# A Minibinder on MutS2, Position by Position

Target, bacterial endonuclease MutS2 (possibly a single domain of it): MAVSCPECGHQYDVTLFQFGQAVTCDCGAVVRFGGAPRPGGSGPDGAIPDMVELPIDGILDLHAFDPADVRELLPEYLNACREKGIFRVRIIHGKGTGEMMKTVHALLVRLAEVESFALAGSREGGTGATIVLLKT

Starting binder, a 91-residue minibinder: NNLERERKKREVEKYIFFLAQFAAVMKEEQKKFLNFKLGLLQWMLDRGYSDKELVEVIDDFIKEAEKRLKKNPKKLKIVKKYLEKMKKALQ

Predicted starting complex, target first:
Amino acid sequence: MAVSCPECGHQYDVTLFQFGQAVTCDCGAVVRFGGAPRPGGSGPDGAIPDMVELPIDGILDLHAFDPADVRELLPEYLNACREKGIFRVRIIHGKGTGEMMKTVHALLVRLAEVESFALAGSREGGTGATIVLLKT
Amino acid sequence: NNLERERKKREVEKYIFFLAQFAAVMKEEQKKFLNFKLGLLQWMLDRGYSDKELVEVIDDFIKEAEKRLKKNPKKLKIVKKYLEKMKKALQ
Repeated sequence: MAVSCPECGHQYDVTLFQFGQAVTCDCGAVVRFGGAPRPGGSGPDGAIPDMVELPIDGILDLHAFDPADVRELLPEYLNACREKGIFRVRIIHGKGTGEMMKTVHALLVRLAEVESFALAGSREGGTGATIVLLKT
Repeated sequence: NNLERERKKREVEKYIFFLAQFAAVMKEEQKKFLNFKLGLLQWMLDRGYSDKELVEVIDDFIKEAEKRLKKNPKKLKIVKKYLEKMKKALQ
């Protein structure tokens, strides 16, 4: 996807506008990405929100994932938590049919880095979440 | 209509969030790539870009993911799955 300079028509890769910054074209015009005004930070020149840049904080929300995809994420997440010194992890899987919970528990049983796990207490998600204690 | 647009936005944001969790455990180069593309989609979504414009960016995202995740086909399959779900929600 490209953004055209309004004065000379030179095209710029949209990645140049990643944080809402303007680009000065070689012709001297100021090129901006995004025509419609939307308050969401520092206005049209604001940075792209970093809400999609998630920290490893010991909370993993799987409730709308396909259970088949979990084996590609859960072990790596737990290892990343251990590397950051986080040994108590909350896995949110939802209540639904219980398929996600069953998948999560089956994986946890097989992981050497897991010391124990149990369904969360009522203040931590109840039967919609599992608390995992990792080996130090 | 406004209710339909809000529902579409929330559904797309759900998949952005899931892929951001996926990106958080990837190697640095793949993480930067995914976070940038997901951030762009969120930014465009917040600014009311058309469904057509969003789908075009998602299609480009899929093509780039095929190149950058070539050595990791299981992760690529998952990334493509949720990007296709975004497109479906916008159509």

## The site

The binder lies across a patch of MutS2 that mixes greasy and acidic residues. L54, L60, F65, L73 and Y77 of the target supply the greasy surface, while D66, D69, E72 and E76 supply negative charge.

In the starting design, binder helix 1 lays F17, F18, A20, Q21, F22 and V25 along this patch. Helix 4 brings the lysines K74, K75 and K81 to the acids, with I78 and Y82 among them. Helix 2 reaches other target loops through residues such as N35 and W43.

The structures are modelled, and every effect on binding described here comes from a computed interface score, not from an experiment. In each round, mutations are made to the template, the best design so far. They stay only if the prediction improves.

## Helix 1 beside L54

Introduced into the binder, A20I+G39I gives a predicted affinity that is compromised, so the template stays as it is. On helix 1, I20 still touches the target's L54, as A20 does. On helix 2, G39 only grazes V52, whereas I39 reaches F33, P49 and M51. Meanwhile the binder's F17 loses L54 and D61, and its E28 comes near the target's E53. Those two like charges plausibly offset some of the added greasy contact.

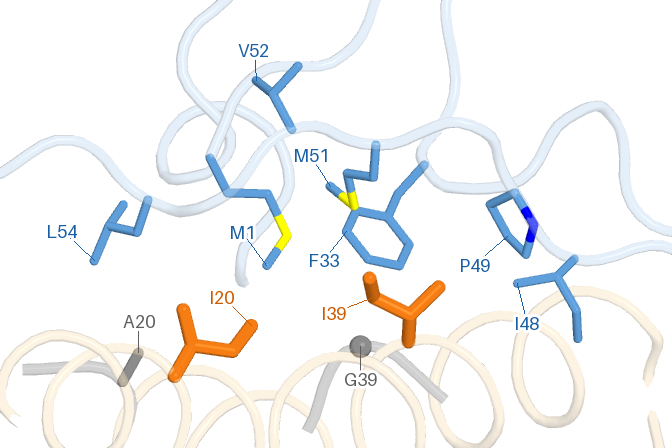
Close-up of G39I and A20I, with the old side chains gray, the new ones orange and target residues including F33, P49, M51 and L54 blue. Only one of the repeated predictions is pictured each time, with dashes for its possible hydrogen bonds; the description keeps to bonds found in a majority of the models.

With Q21H+G48W, the predicted hold of the binder on the target is about unchanged, and the template is kept. Q21 sits on helix 1, where it touches L54 and L60 and hydrogen-bonds to the backbone of D61. H21 gives up that bond and rests on L54 and F65 instead. In its loop, residue 48 has no lasting target contact as glycine or as tryptophan. The pose also shifts, so the new F65 contact may be making up for the lost bond.

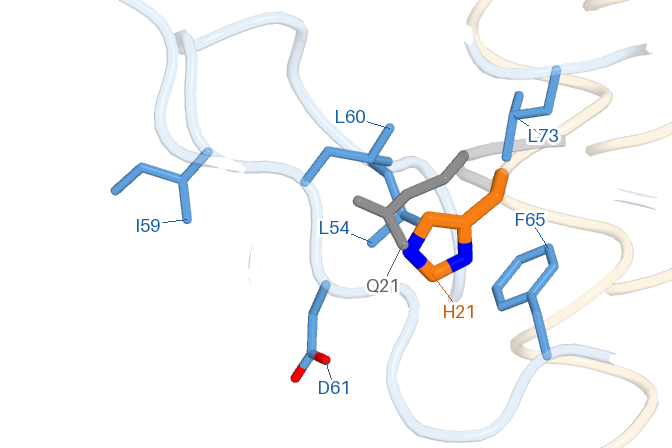
Close-up of Q21H beside target residues L54, L60, D61 and F65.

## Helix 4 and the acids D66 and D69

Entry note: the R47I+K81E variant is predicted to bind the target far less tightly than the template, which carries on unchanged. In the template, K81 on helix 4 forms salt bridges with the target's D66 and D69, and R47 on helix 2 rests against R38. The variant's modelled placement is too uncertain to read new contacts. Still, K81E swaps a positive charge for a negative one opposite two acids, so repulsion is a likely cause. The share owed to R47I is unknown.

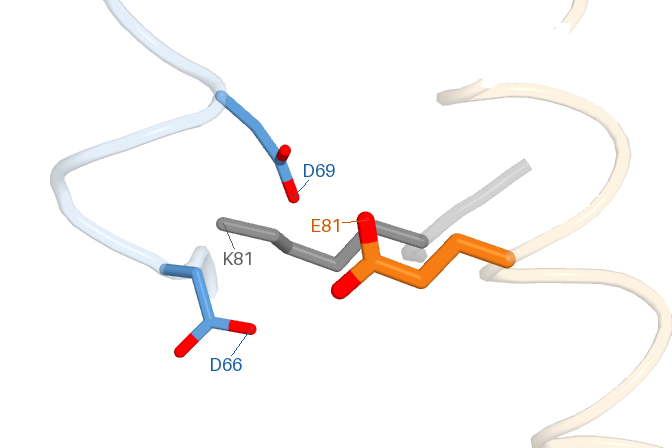
Close-up of K81E facing target residues D66 and D69.

In terms of binding the target, Q42E+K81E presumably makes the binder far inferior to the template, again by prediction, and neither mutation is kept. Q42, on helix 2, only brushes V52, while K81 holds its two salt bridges. Once more the variant has no dependable placement. The K81 charge reversal is the mutation shared with the previous round, which makes it the leading suspect, though neither round tests it alone.

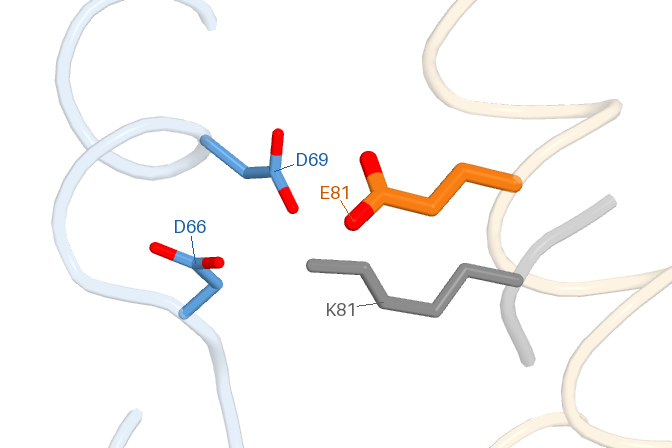
Close-up of K81E, the mutation on helix 4, with target residues D66 and D69.

## F22, L24 and the face of helix 2

So here's the deal with the F22A+N35W variant: it is predicted to bind the target worse, and the template stays. F22 on helix 1 lies against E72 and L73, but A22 merely grazes L73. On helix 2, W35 keeps N35's contacts with V52 and E53 and adds L54. W43 loses I48 and P49. The shrunken side chain at 22 probably leaves greasy surface uncovered, though the two mutations are not separated.

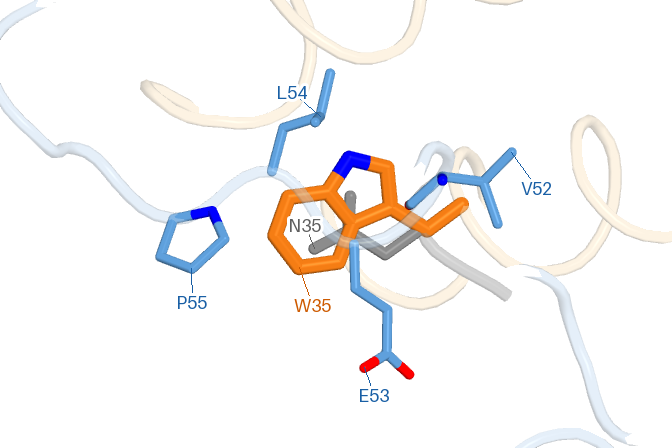
Close-up of N35W with target residues V52, E53, L54 and P55.

The A24L+F36Y variant's predicted binding outperforms the template's, so both mutations are carried forward. On helix 1, A24 barely meets L54 and I56, while L24 settles against L54 and Y77. On helix 2, F36 touches Q18. Y36 keeps that contact, adds G20 and F33, and hydrogen-bonds to the backbone of the target's F17. The pose shifts too. Leucine's larger greasy surface suits L54 and Y77, but the gain cannot be assigned to either mutation.

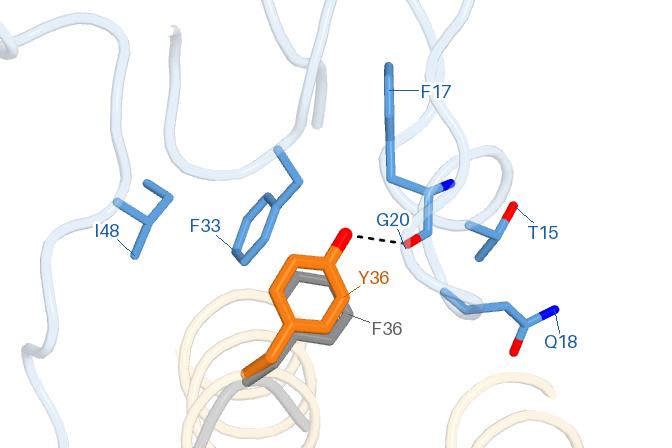
Close-up of F36Y with target residues F17, Q18, G20 and F33.

Introduced into the binder, F22D+K37F gives a predicted affinity that is badly compromised, and the template remains. D22 keeps only a faint touch on L73 where F22 covers both E72 and L73. On helix 2, F37 loses K37's hydrogen bond to the backbone of Q18 and finds no lasting contact. K74 gains a salt bridge with E72, yet the prediction still falls. An acid is a poor match for greasy L73 and acidic E72, which probably contributes.

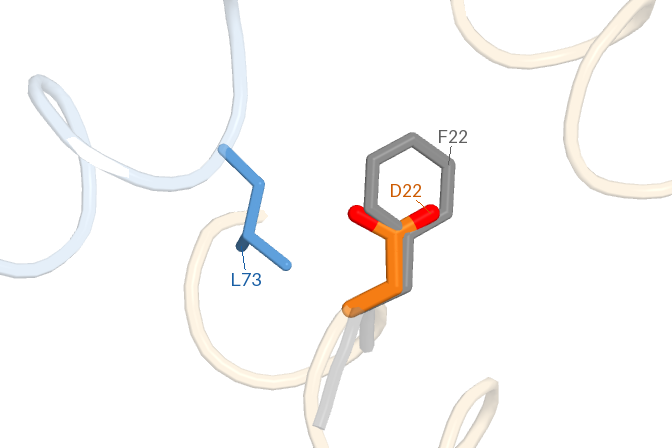
Close-up of F22D near the target's L73, with the old binder laid onto the new pose.

## V25 and F18 on helix 1

With V25A+D60S, the predicted hold of the binder on the target loosens, and the template is kept. V25 touches L73, E76 and Y77 from helix 1. A25 keeps the first two but loses Y77. On helix 3, S60 stays against F19 but drops D60's hydrogen bond to Q18. Alanine's smaller greasy surface is a reasonable part of the explanation, alongside that lost bond.

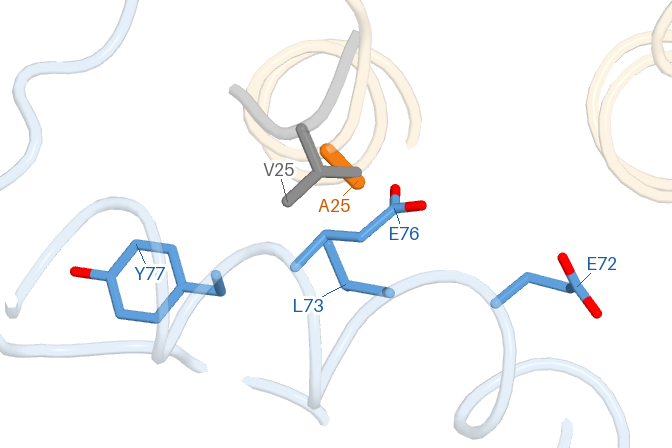
Close-up of V25A with target residues E72, L73, E76 and Y77.

Entry note: the F18W+V25H variant is predicted to bind the target far less tightly than the template, which is unchanged. The template's F18 rests on A64 and F65, and its V25 on L73, E76 and Y77. No trustworthy placement emerges for the variant, so its contacts explain nothing. Histidine is more polar than valine, which may suit the greasy part of that spot poorly, but the bulkier W18 could matter just as much.

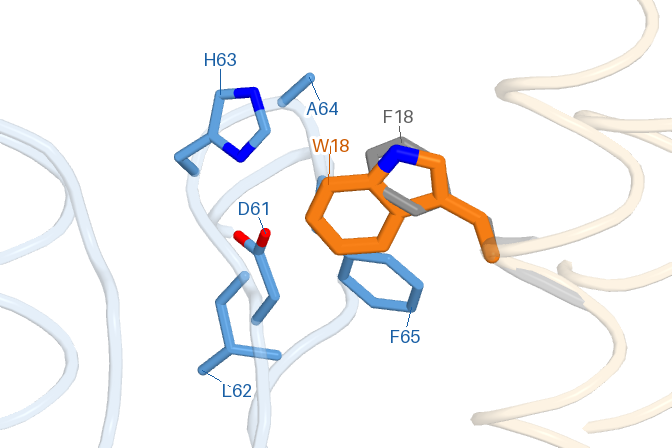
Close-up of F18W, laid onto the earlier design's pose, with target residues D61, A64 and F65.

In terms of binding the target, F18Q+F22K presumably makes the binder far inferior to the template, as the model predicts, and both mutations are dropped. They replace two aromatic residues of helix 1: F18, on A64 and F65, and F22, on E72 and L73. The variant's position is again unreliable. A charged lysine in F22's place next to greasy L73 is a likely cost, even with E72 nearby. How much F18Q adds is not clear.

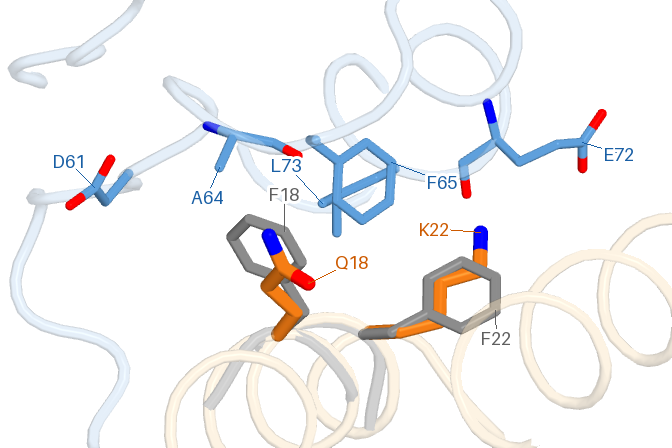
Close-up of F18Q and F22K, laid onto the earlier design's pose, with target residues A64, F65, E72 and L73.

## L24 and W43

So here's the deal with the L24K+W43Q variant: it is predicted to bind the target much worse, and the template holds. K24 keeps L54 but loses Y77. On helix 2, W43 covers M1, A2, V14 and F33, while Q43 only skims I48. F17, A20 and Q21 all lose L54 as the pose shifts. Both mutations put polar groups where greasy ones had been, a plausible reason for the large drop, though their shares cannot be divided.

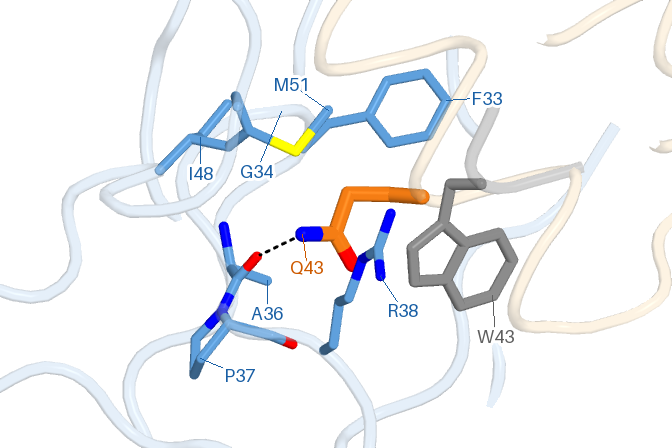
Close-up of W43Q with target residues F33, P37, I48 and M51.

## V25, N35 and the loop at Y49

The V25I+V57T variant's predicted binding parallels the template's, so the template stays. I25 keeps all three of V25's contacts, with L73, E76 and Y77. On helix 3, T57 loses V57's faint touches on T15 and Q18. The pose shifts, and Y36 loses its hydrogen bond to the backbone of F17 along with G20 and F33. Isoleucine is greasy like valine, which fits the contacts being kept at position 25.

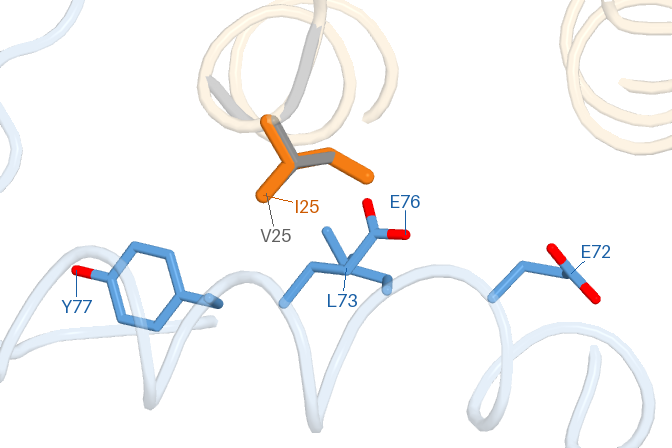
Close-up of V25I with target residues E72, L73, E76 and Y77, the old binder laid onto the new pose.

Introduced into the binder, N35G+L40Q gives a predicted affinity that is roughly conserved, and the template is retained. Both positions are on helix 2. N35 touches E53, while G35 instead pairs with V52, backbone to backbone. L40 lies on V14, Q18 and F33, but Q40 just grazes P49. Y36 again loses its bond to F17. Contacts that L38 gains with V52 and W43 with P49 may balance these losses.

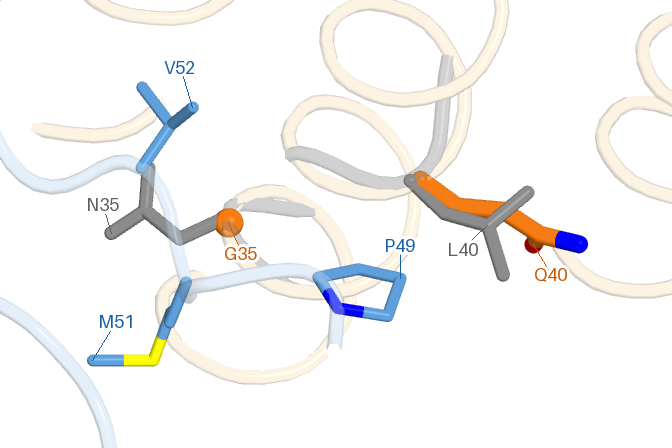
Close-up of N35G and L40Q with target residues P49, M51 and V52, the old binder laid onto the new pose.

With N35Q+Y49F, the predicted hold of the binder on the target is about unchanged, and the template goes on. Q35 reaches M51, V52 and E53, and its backbone bonds with that of V52. In the loop after helix 2, F49 keeps M1 but loses V14 and Y49's hydrogen bond to the backbone of M1. Phenylalanine lacks the hydroxyl but keeps the aromatic ring, which may be why the change is tolerated.

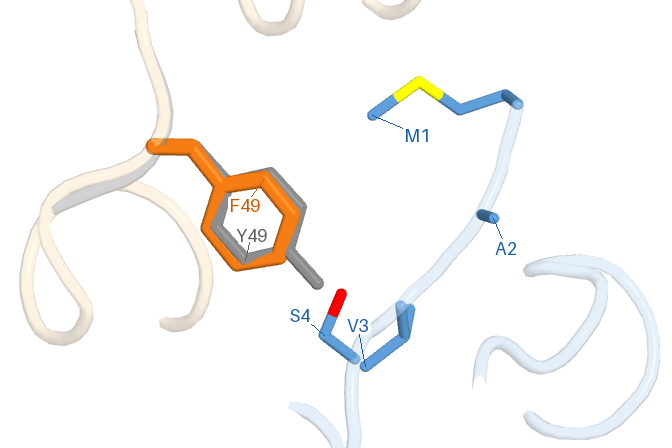
Close-up of Y49F with target residues M1, A2, V3 and S4, the old binder laid onto the new pose.

## I78 on helix 4

Entry note: the Y49L+I78R variant is predicted to bind the target far less tightly than the template, so neither mutation stays. Y49 contacts M1 and V14, and I78 lies on D69 and E72 from helix 4. The variant's placement is too uncertain to interpret. R78 brings a positive charge toward two acids, so charge alone would not predict this loss. The arginine's larger size may be a problem, and Y49L may share the blame.

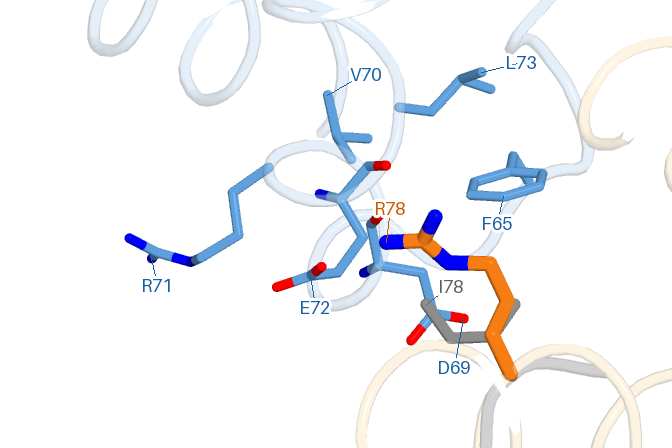
Close-up of I78R, laid onto the earlier design's pose, with target residues D69, E72 and L73.

## Helix 1 from position 18 to 25

In terms of binding the target, F18S+K27S presumably makes the binder superior to the template, by prediction, and both mutations are carried forward. S18 keeps F65 but gives up A64. Residue 27, in a loop, has no lasting target contact before or after. On helix 4, Y82 gains D69 and K85 forms a salt bridge with D66. That new pairing of opposite charges may help, but the contacts do not show why a smaller residue at 18 should bring it about.

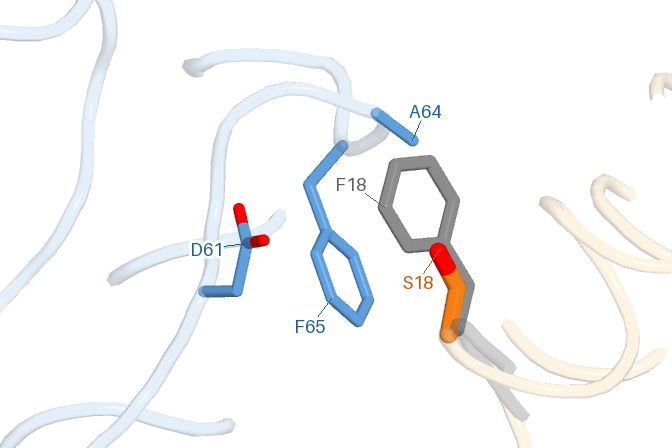
Close-up of F18S with target residues D61, A64 and F65.

So here's the deal with the Q21Y+V25Y variant: it is predicted to bind the target far worse, and the template is kept. Y21 loses the bond to the backbone of D61 and lies on L60, F65 and L73. Y25 keeps only E76. The pose shifts, F17 loses L54, F22 loses E72, and K75 loses its salt bridge with E76. Two bulky rings probably crowd this face of helix 1, though the round does not show which does more harm.

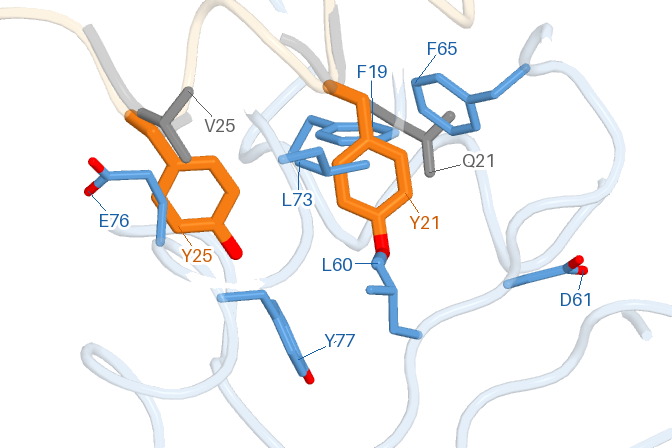
Close-up of Q21Y and V25Y with target residues L60, D61, F65 and E76, the old binder laid onto the new pose.

The A20F+K75H variant's predicted binding underperforms the template's, and the template stays. F20 touches L54 just as A20 does, so the larger ring gains no new partner. On helix 4, H75 has no lasting contact, and K75's salt bridge with E76 is gone. Losing that pair of opposite charges is a likely cost, although A20F may add to it.

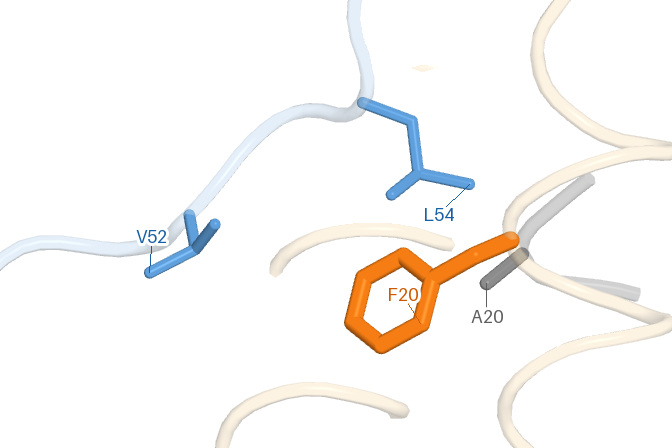
Close-up of A20F with target residues V52 and L54.

Introduced into the binder, S18A+V25I gives a predicted affinity that is improved, so both mutations are kept. A18 stays on F65, and I25 holds L73, E76 and Y77, exactly the partners the template has. The contacts therefore do not explain the gain. Both new side chains are greasier than the old ones, which may suit F65 and L73, but the mutations are not tested apart.

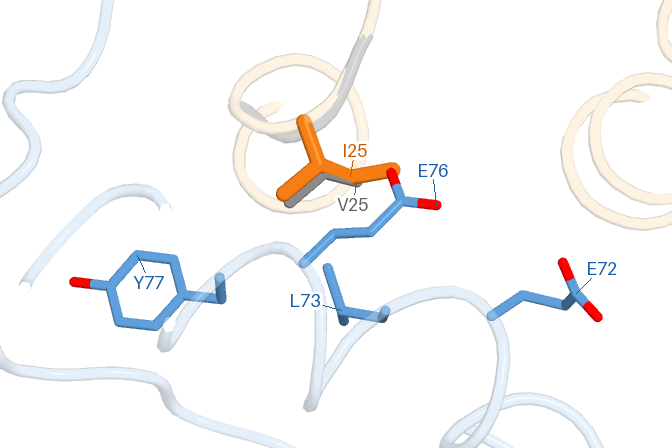
Close-up of V25I with target residues E72, L73, E76 and Y77, the old binder laid onto the new pose.

## The resulting design

The last template is the best design overall, and its predicted binding is far better than the starting binder's. It carries F18A, A24L, V25I, K27S and F36Y.

Final binder: NNLERERKKREVEKYIFALAQFALIMSEEQKKFLNYKLGLLQWMLDRGYSDKELVEVIDDFIKEAEKRLKKNPKKLKIVKKYLEKMKKALQ

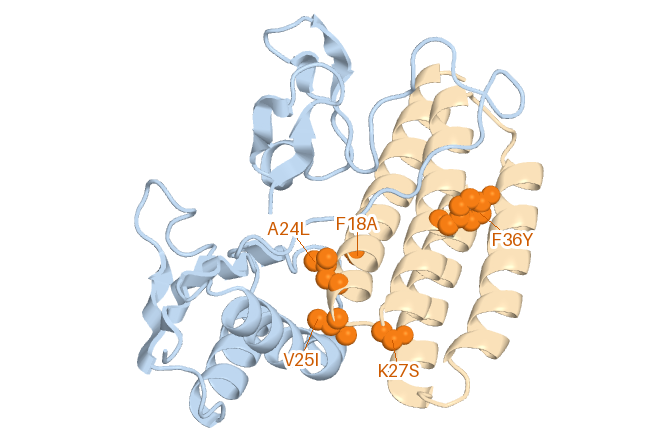
The whole final complex, with the target pale blue, the binder pale orange and the side chains that differ from the start shown as orange spheres.

## What this target wants from a binder

The predictions favor a greasy helix 1 against L54, F65, L73 and Y77. Position 22 wants a large aromatic: alanine, aspartate and lysine all come with losses, each alongside another mutation. Position 25 favors a medium-sized greasy residue. Valine and isoleucine serve, while alanine, histidine and tyrosine appear only in weaker variants. Leucine at 24 is favored over alanine, and lysine there accompanies a large loss. Position 18 does well with small residues, and position 20 is best left as alanine.

On helix 4, the predictions favor lysines facing the acids: K81 toward D66 and D69, K75 toward E76, and K85 toward D66. A negative charge at 81 is the clearest thing to avoid, since it accompanies a large loss in both of its rounds. I78 is best kept, with arginine there a risk.

Helix 2 is more forgiving at 35, where glycine and glutamine cost little in their pairings. W43 deserves more caution, because its one replacement coincides with a steep drop. Nearly all of these mutations were made in pairs, so each lesson is a predicted tendency, still to be tested one position at a time and at the bench.